# A nanobody against a bacterial PepSY domain-containing protein

The starting design is a 126-residue nanobody that sets all three of its binding loops, CDR1 to CDR3, against a bacterial PepSY domain-containing protein.

Target sequence: MKHLLLIGALLLSFSSFAGPGGGHSHGHGHSHSKKSISKEKTSEIGRYHVERLIKAGKIDASWKSSTLDKSEKKKFGKKTEWVVTFDNEKGVKGKKLYIFLKLSGEFVAANFTGK

Starting nanobody: QVQLVESGGGSVQAGGSLRLSCAASGNTDDLFMMGWFRQAPGKEREGVAALIVYTGKTYYADSVKGRFTVSLDNAKNTVYLQMNSLKPEDTALYYCAAQQNINEDPSNDPDSYSYWGQGTQVTVSA

Backbone model:
């Protein structure tokens, strides 16, 4: 499963900046490819990350039963990212989890705000 | 969007105990991780303890394991640091920090956190 997420972005794409402020960090990735993966592929990648985050102890197991809400491209400053959204009626922190991916499919961040 | 206020610092003799509190306000429903850092004069800020708000998973620096306990009161949006068996080398300015993003950044790296308190002083006399 992880092999699908490393296409075109292995190791070089873990560079994210962290700093004071709200919202998630939008890392400056490498521009080796501008190809956007398909919307259908984003749901597969999003589900993989939901499972990965559960295993890492970062979100609770109830997210295993979450359902895909939508996948859409959104602009964050100069960059466009996929935002893959999952619904979970049993969510402790909230009912929606947002997975942010580069157009290549590489993971950027997750949060409960969508911002 | 998130404000953090520490309290509970003070002076204590070696072997004593203190409990620090960090009250979070603002958009606190979206917090992923909260942590405690400390900075002694002339040293870099270092991670002490951290807690994933969502699951309760905790992390500790080796130097404080068994002596310090981080915990959360979700109802009050307050994280605590119980410090027992204090040593002079625990003397530092203690900071509360928070992050909303779920990512792969280390819990002990100050750059992993977006929000910071002003700090509370802990002084441990020999």
């Amino acid at each position: 499963m992880k092999h699908l997420l490393l296409i075109g972005a292995l190791l070089l794409s873990f560079s994210s900046f962290a700093g004071p402020g709200g919202g998630h960090s939008h890392g400056h990735g490498h521009s080796h490819s501008k190809k956007s993966i398909s919307k259908e592929k984003t749901s597969e990648i999003g589900r993989y990350h939901v499972e990965r985050l559960i295993k890492a102890g970062k979100i609770d197991a109830s997210w295993k039963s979450s359902t895909l809400d939508k996948s859409e491209k959104k602009k964050f400053g100069k960059k466009t990212e996929w935002v893959v959204t999952f619904d979970n009626e049993k969510g402790v922190k909230g009912k929606k989890l947002y997975i942010f991916l580069k157009l290549s499919g590489e993971f950027v961040a997750a949060n409960f705000t969508g911002k | 969007q998130v404000q953090l206020v520490e309290s509970g610092g003070g002076s204590v003799q070696a072997g004593g105990s203190l409990r620090l509190s960090c009250a979070a306000s603002g958009n606190t429903d979206d917090l992923f991780m909260m942590g405690w850092f400390r900075q002694a004069p002339g040293k870099e800020r270092e991670g002490v303890a951290a807690l994933i708000v969502y699951t309760g998973k905790t992390y500790y620096a080796d130097s404080v394991k068994g002596r310090f306990t981080v915990s959360l009161d979700n109802a009050k949006n307050t994280v605590y640091l119980q410090m027992n068996s204090l040593k002079p080398e625990d003397t530092a300015l203690y900071y509360c920090a928070a992050q909303q993003n779920i990512n792969e950044d280390p819990s002990n790296d100050p750059d992993s956190y977006s929000y910071w308190g002003q700090g509370t002083q802990v002084t441990v006399s020999a």

Residues are numbered sequentially along each chain, not by an antibody scheme. In CDR3, Ile102 rests against target Leu53, Lys58, Ala110 and Phe112 and makes a backbone-to-backbone hydrogen bond with Ala110, while binder Glu104 forms a salt bridge with target Arg52. CDR2 lies along the target loop from Gly57 to Asp60, and CDR1 touches target Lys58 and Thr113.

Every structure and outcome here comes from computation, not from an assay. Each trial is compared with the parent, the best design up to that point.

## The periphery and the CDR3 contact

Trial 1. Where D29S+Y115F is made, predicted affinity is essentially preserved. Neither original residue touches the target steadily. Binder Ser29 gains a backbone hydrogen bond to target Lys93, to no evident benefit, and Phe115 stays out of contact. The parent is kept.

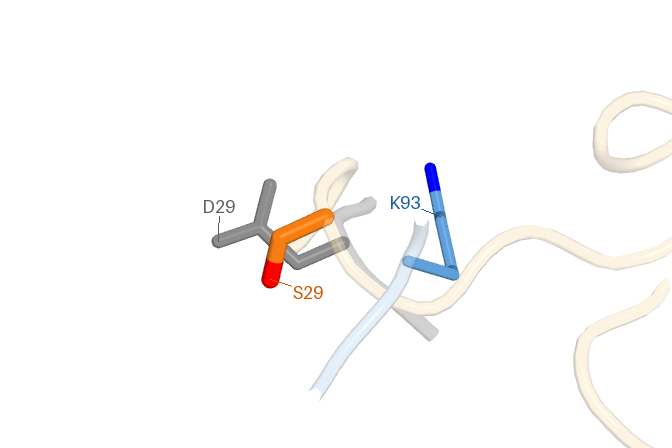
D29S beside target Lys93, with the old side chain gray, the new one orange and target residues blue. These views use one predicted model apiece and draw its polar contacts as dashes; the text counts only contacts that most of the models share.

Trial 2. Under N103Y, computed affinity goes up sharply. Binder Tyr103 keeps the backbone hydrogen bond to target Lys58 and adds packing against Ala109. The broad ring probably covers strand surface that asparagine leaves exposed, outweighing contacts lost with target Trp63 and Phe112 as the pose shifts. This variant becomes the parent.

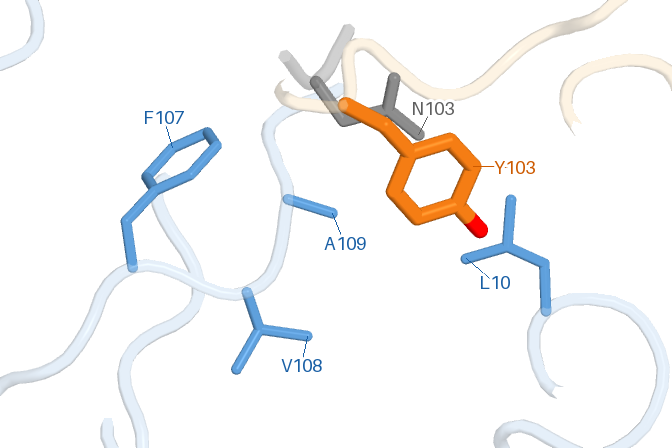
N103Y near target Leu10, Phe107, Val108 and Ala109, with the earlier binder laid onto the variant's pose.

Trial 3. The model's output for F32I+Y103L+S112G is impaired binding. Binder Ile32 trades target Lys58 for Lys93 and Phe112, binder Leu103 loses target Ala109, and binder position 112 remains out of contact. Either packing change could be responsible, and the parent stands.

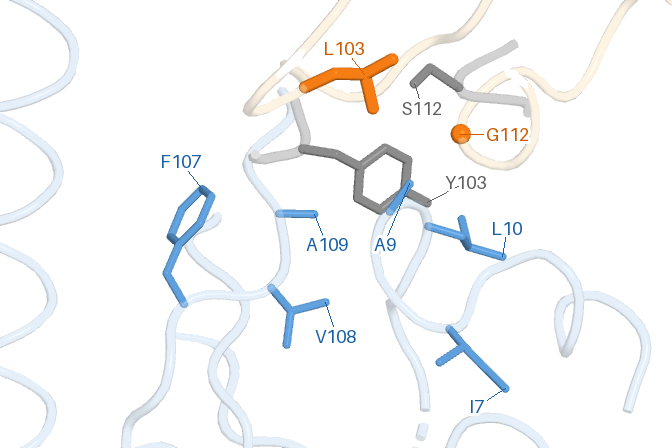
Y103L+S112G with target Ile7, Ala9, Leu10 and Phe107 to Ala109.

## CDR2 and the rim of the interface

Trial 4. T55S leaves the predicted hold on the target tighter. Binder Thr55 hydrogen-bonds to the backbone of target Gly57 and leans on Ile59, whereas serine, one methyl group smaller, only grazes Gly57. The pose shifts and binder Tyr54 meets target Lys58, but the contacts do not readily explain the gain. Ser55 is carried forward.

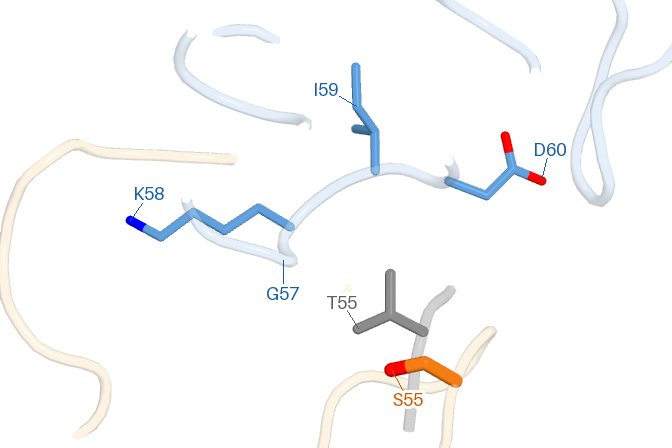
T55S beside target Gly57, Lys58, Ile59 and Asp60.

Trial 5. Where Q100E+D111S is made, modelled affinity climbs. Binder position 100 still only brushes target Ala110, Asn111 and Thr113, and binder position 111 has no steady contact before or after. The benefit may be indirect: in the shifted pose, target Lys95 gains a backbone hydrogen bond with binder Asp29 and a salt bridge with Asp30. Both mutations enter the parent, their contributions unresolved.

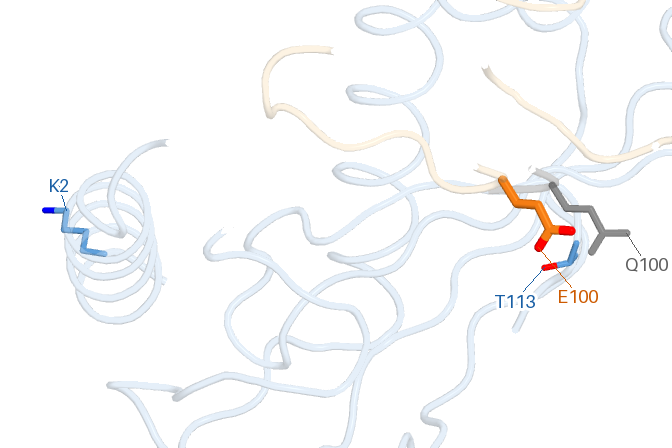
Q100E with target Lys2 and Thr113.

## The center of CDR3 and its neighbors

Trial 6. Under I102W, predicted affinity goes down steeply. Binder Ile102 nestles among target Leu53, Lys58 and Ala110, but the tryptophan variant cannot be placed reliably. The indole is plausibly too bulky for this site. The parent keeps isoleucine.

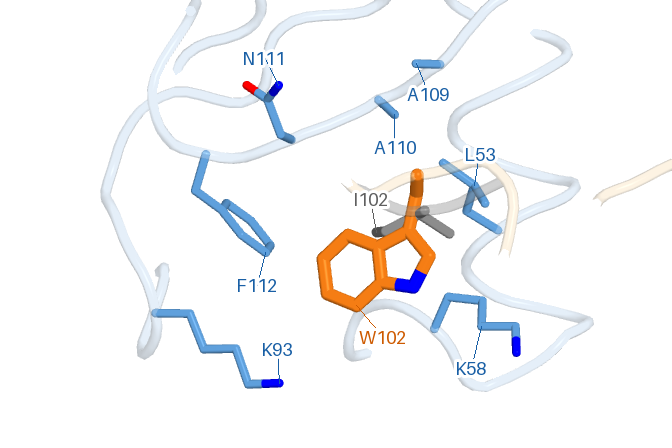
I102W among target Leu53, Lys58, Lys93 and Ala109 to Phe112.

Trial 7. For I102L+Y103R, the model reports greatly impaired binding. Binder Leu102 reproduces the contacts of isoleucine, while Arg103 loses the hydrogen bond to target Lys58 and merely skims Ala109. The salt bridge to target Lys95 also breaks. The contacts point toward arginine, although leucine's different branching may matter too. Neither is retained.

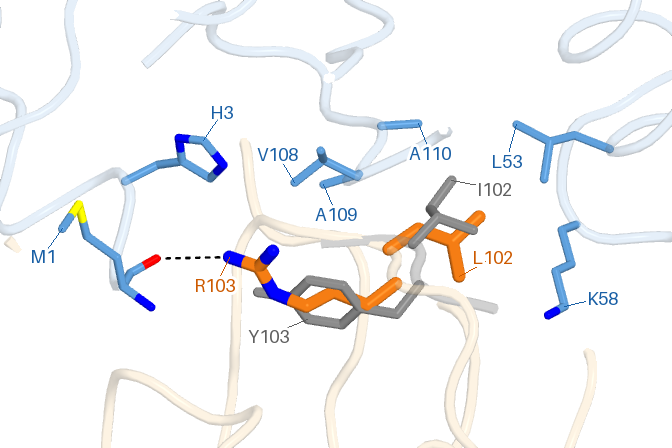
I102L+Y103R with nearby target residues, including Leu53, Lys58 and Val108 to Ala110.

Trial 8. F32W+I102F+Y103M leaves the expected grip far looser. The parent's three residues together cover target Leu53, Lys58, Ala109 and Ala110, while the variant yields no dependable pose. Crowding by a ring at binder position 102 would agree with trial 6, but the three effects cannot be separated. The parent is unchanged.

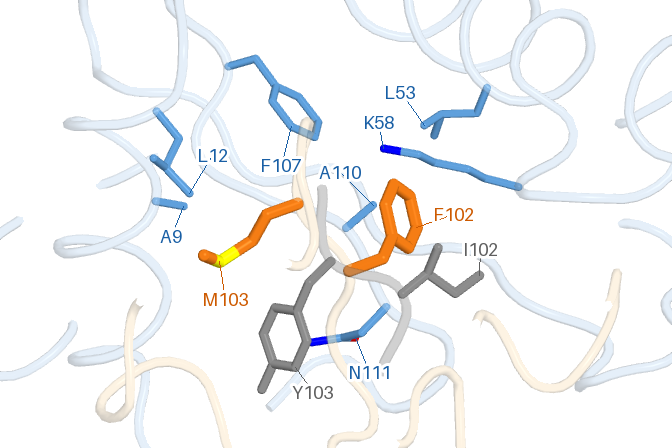
I102F+Y103M with nearby target residues, including Leu53, Lys58, Phe107, Ala110 and Asn111.

Trial 9. Where D30S+S55T+Y103S is made, computed affinity falls a long way. Binder Ser30 gives up the salt bridge to target Lys95, and binder Ser103 keeps its backbone bond but no longer covers target Ala109. Binder Thr55 recovers its hydrogen bond to target Gly57. The losses apparently dominate, and the variant is set aside.

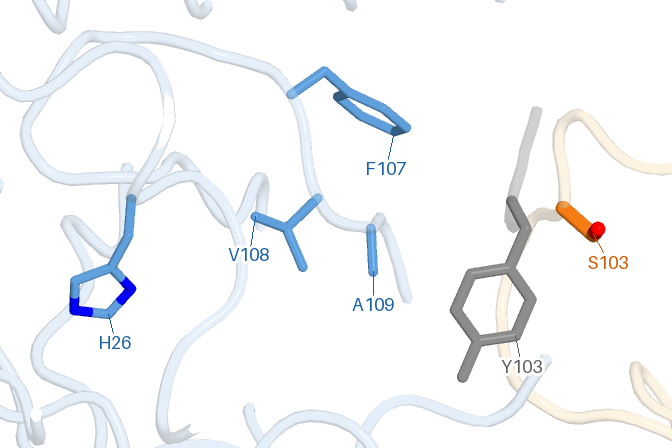
Y103S with target His26, Phe107, Val108 and Ala109.

Trial 10. Under Y103L+D105E, modelled affinity goes down. Binder Leu103 again misses target Ala109, and binder position 105, previously out of contact, only grazes target Lys58. The salt bridge to target Lys95 is also lost. A second decline involving leucine suggests that it replaces the flat ring poorly, so the parent stays.

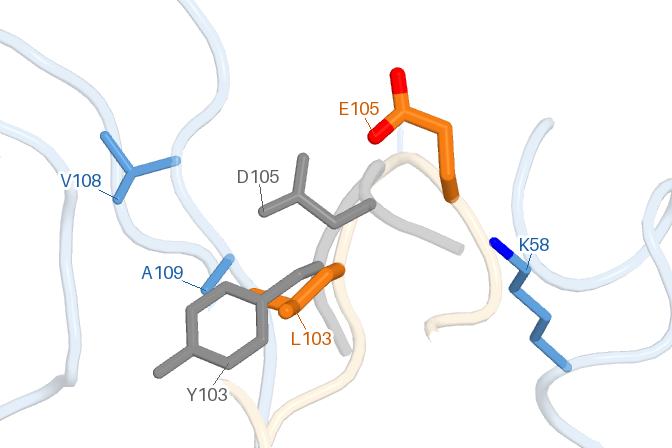
Y103L+D105E near target Lys58, Val108 and Ala109, with the earlier binder laid onto the variant's pose.

## Aromatic and polar contacts across the loops

Trial 11. The model's output for Y54L is weaker binding. Binder Tyr54 lies against target Lys58, Ile59 and Phe112, whereas leucine finds no lasting contact. Hydrophobic character alone seems insufficient here, and the mutation is dropped.

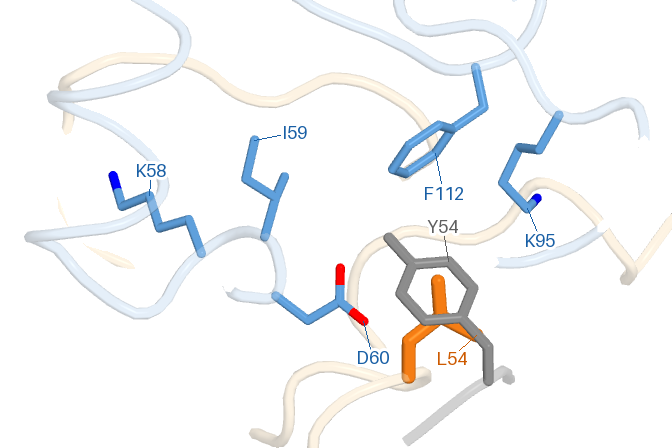
Y54L with target Lys58 to Asp60, Lys95 and Phe112.

Trial 12. Y54R+E104L leaves the predicted hold much looser, with no trustworthy pose. The mutations remove the ring of binder Tyr54 and the carboxylate of Glu104, a residue that pairs with target Arg52 and rests on Phe107. Both make the binder more positive, which may suit this lysine- and arginine-bearing surface poorly. The parent is kept.

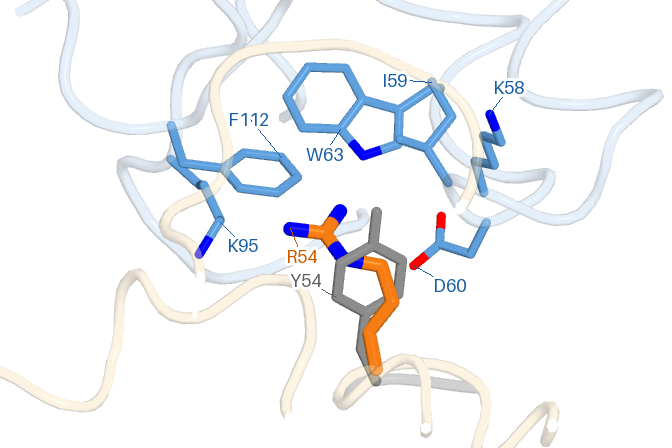
Y54R near target Lys58 to Asp60, Trp63, Lys95 and Phe112, with the variant laid onto the earlier pose.

Trial 13. Where F32W+Y103F is made, expected affinity drops sharply. Both new side chains keep their predecessors' contacts, but the pose shifts, detaching binder Asp29 and Asp30 from target Lys95. The larger Trp32 may displace CDR1, or the tyrosine hydroxyl may matter in a way the contacts do not reveal. Neither mutation is adopted.

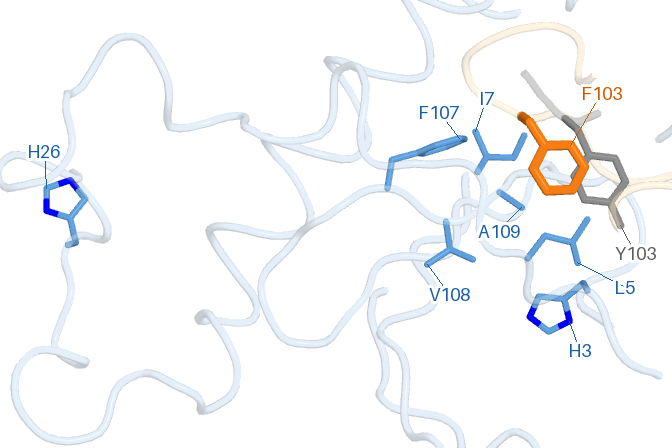
Y103F with nearby target residues, including His26 and Phe107 to Ala109.

Trial 14. Under Y54Q+S55T+S112K, predicted affinity goes up. Binder Gln54 gives up target Lys58 and Ile59, keeps Phe112 and hydrogen-bonds to the backbone of Asp60. Binder Thr55 regains target Ile59 and the bond to Gly57, while binder position 112 stays out of contact. Polar side chains appear to suit this loop's backbone, though no single mutation can be credited. All three pass into the parent.

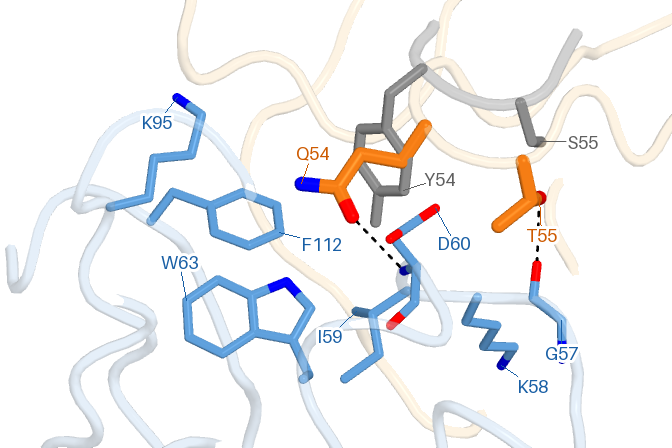
Y54Q+S55T with target Gly57 to Asp60, Trp63, Lys95 and Phe112.

Trial 15. D30G leaves the computed hold about as it was. Binder Gly30 loses the salt bridge to target Lys95 and most of the packing against Phe112 and Thr113. That bridge therefore seems dispensable, and its loss is unlikely by itself to explain the earlier declines. The parent retains Asp30.

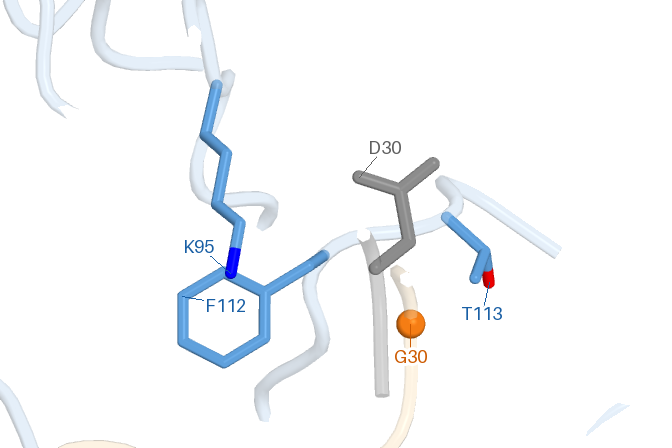
D30G with target Lys95, Phe112 and Thr113.

## The interface as a whole

The best design is the product of trial 14. It differs from the start by Y54Q+Q100E+N103Y+D111S+S112K, has a confidently modelled interface and is predicted to bind far better.

Final nanobody: QVQLVESGGGSVQAGGSLRLSCAASGNTDDLFMMGWFRQAPGKEREGVAALIVQTGKTYYADSVKGRFTVSLDNAKNTVYLQMNSLKPEDTALYYCAAQENIYEDPSNDPSKYSYWGQGTQVTVSA

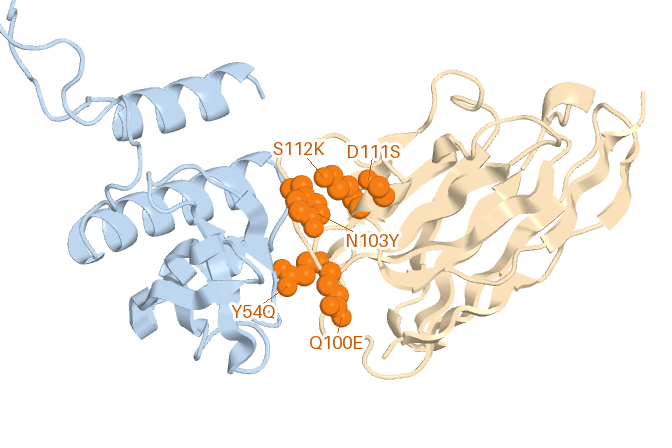
The final complex, with the target pale blue, the binder pale orange and side chains that differ from the start as orange spheres.

The predictions favor an interface centered on CDR3. Isoleucine at binder position 102 fits against target Leu53, Lys58 and Ala110, and tyrosine at binder position 103, the largest single gain, covers target Ala109. Every variant replacing that tyrosine fares worse, although each carries other mutations. An acid at binder position 104 complements target Arg52, but is never tested alone.

In CDR2, the predictions favor Gln54 with Thr55, both bonding to the target backbone. Serine is preferred at 55 in an earlier parent bearing Tyr54, so that choice seems to depend on context. CDR1 tolerates the loss of either aspartate in the variants tried.

The predictions argue against tryptophan at binder position 102 and leucine at 54. Less certainly, because the evidence comes from combined mutations, they also discourage phenylalanine at 102, replacing Phe32, and adding positive charge at the binder's contact positions 54 and 103.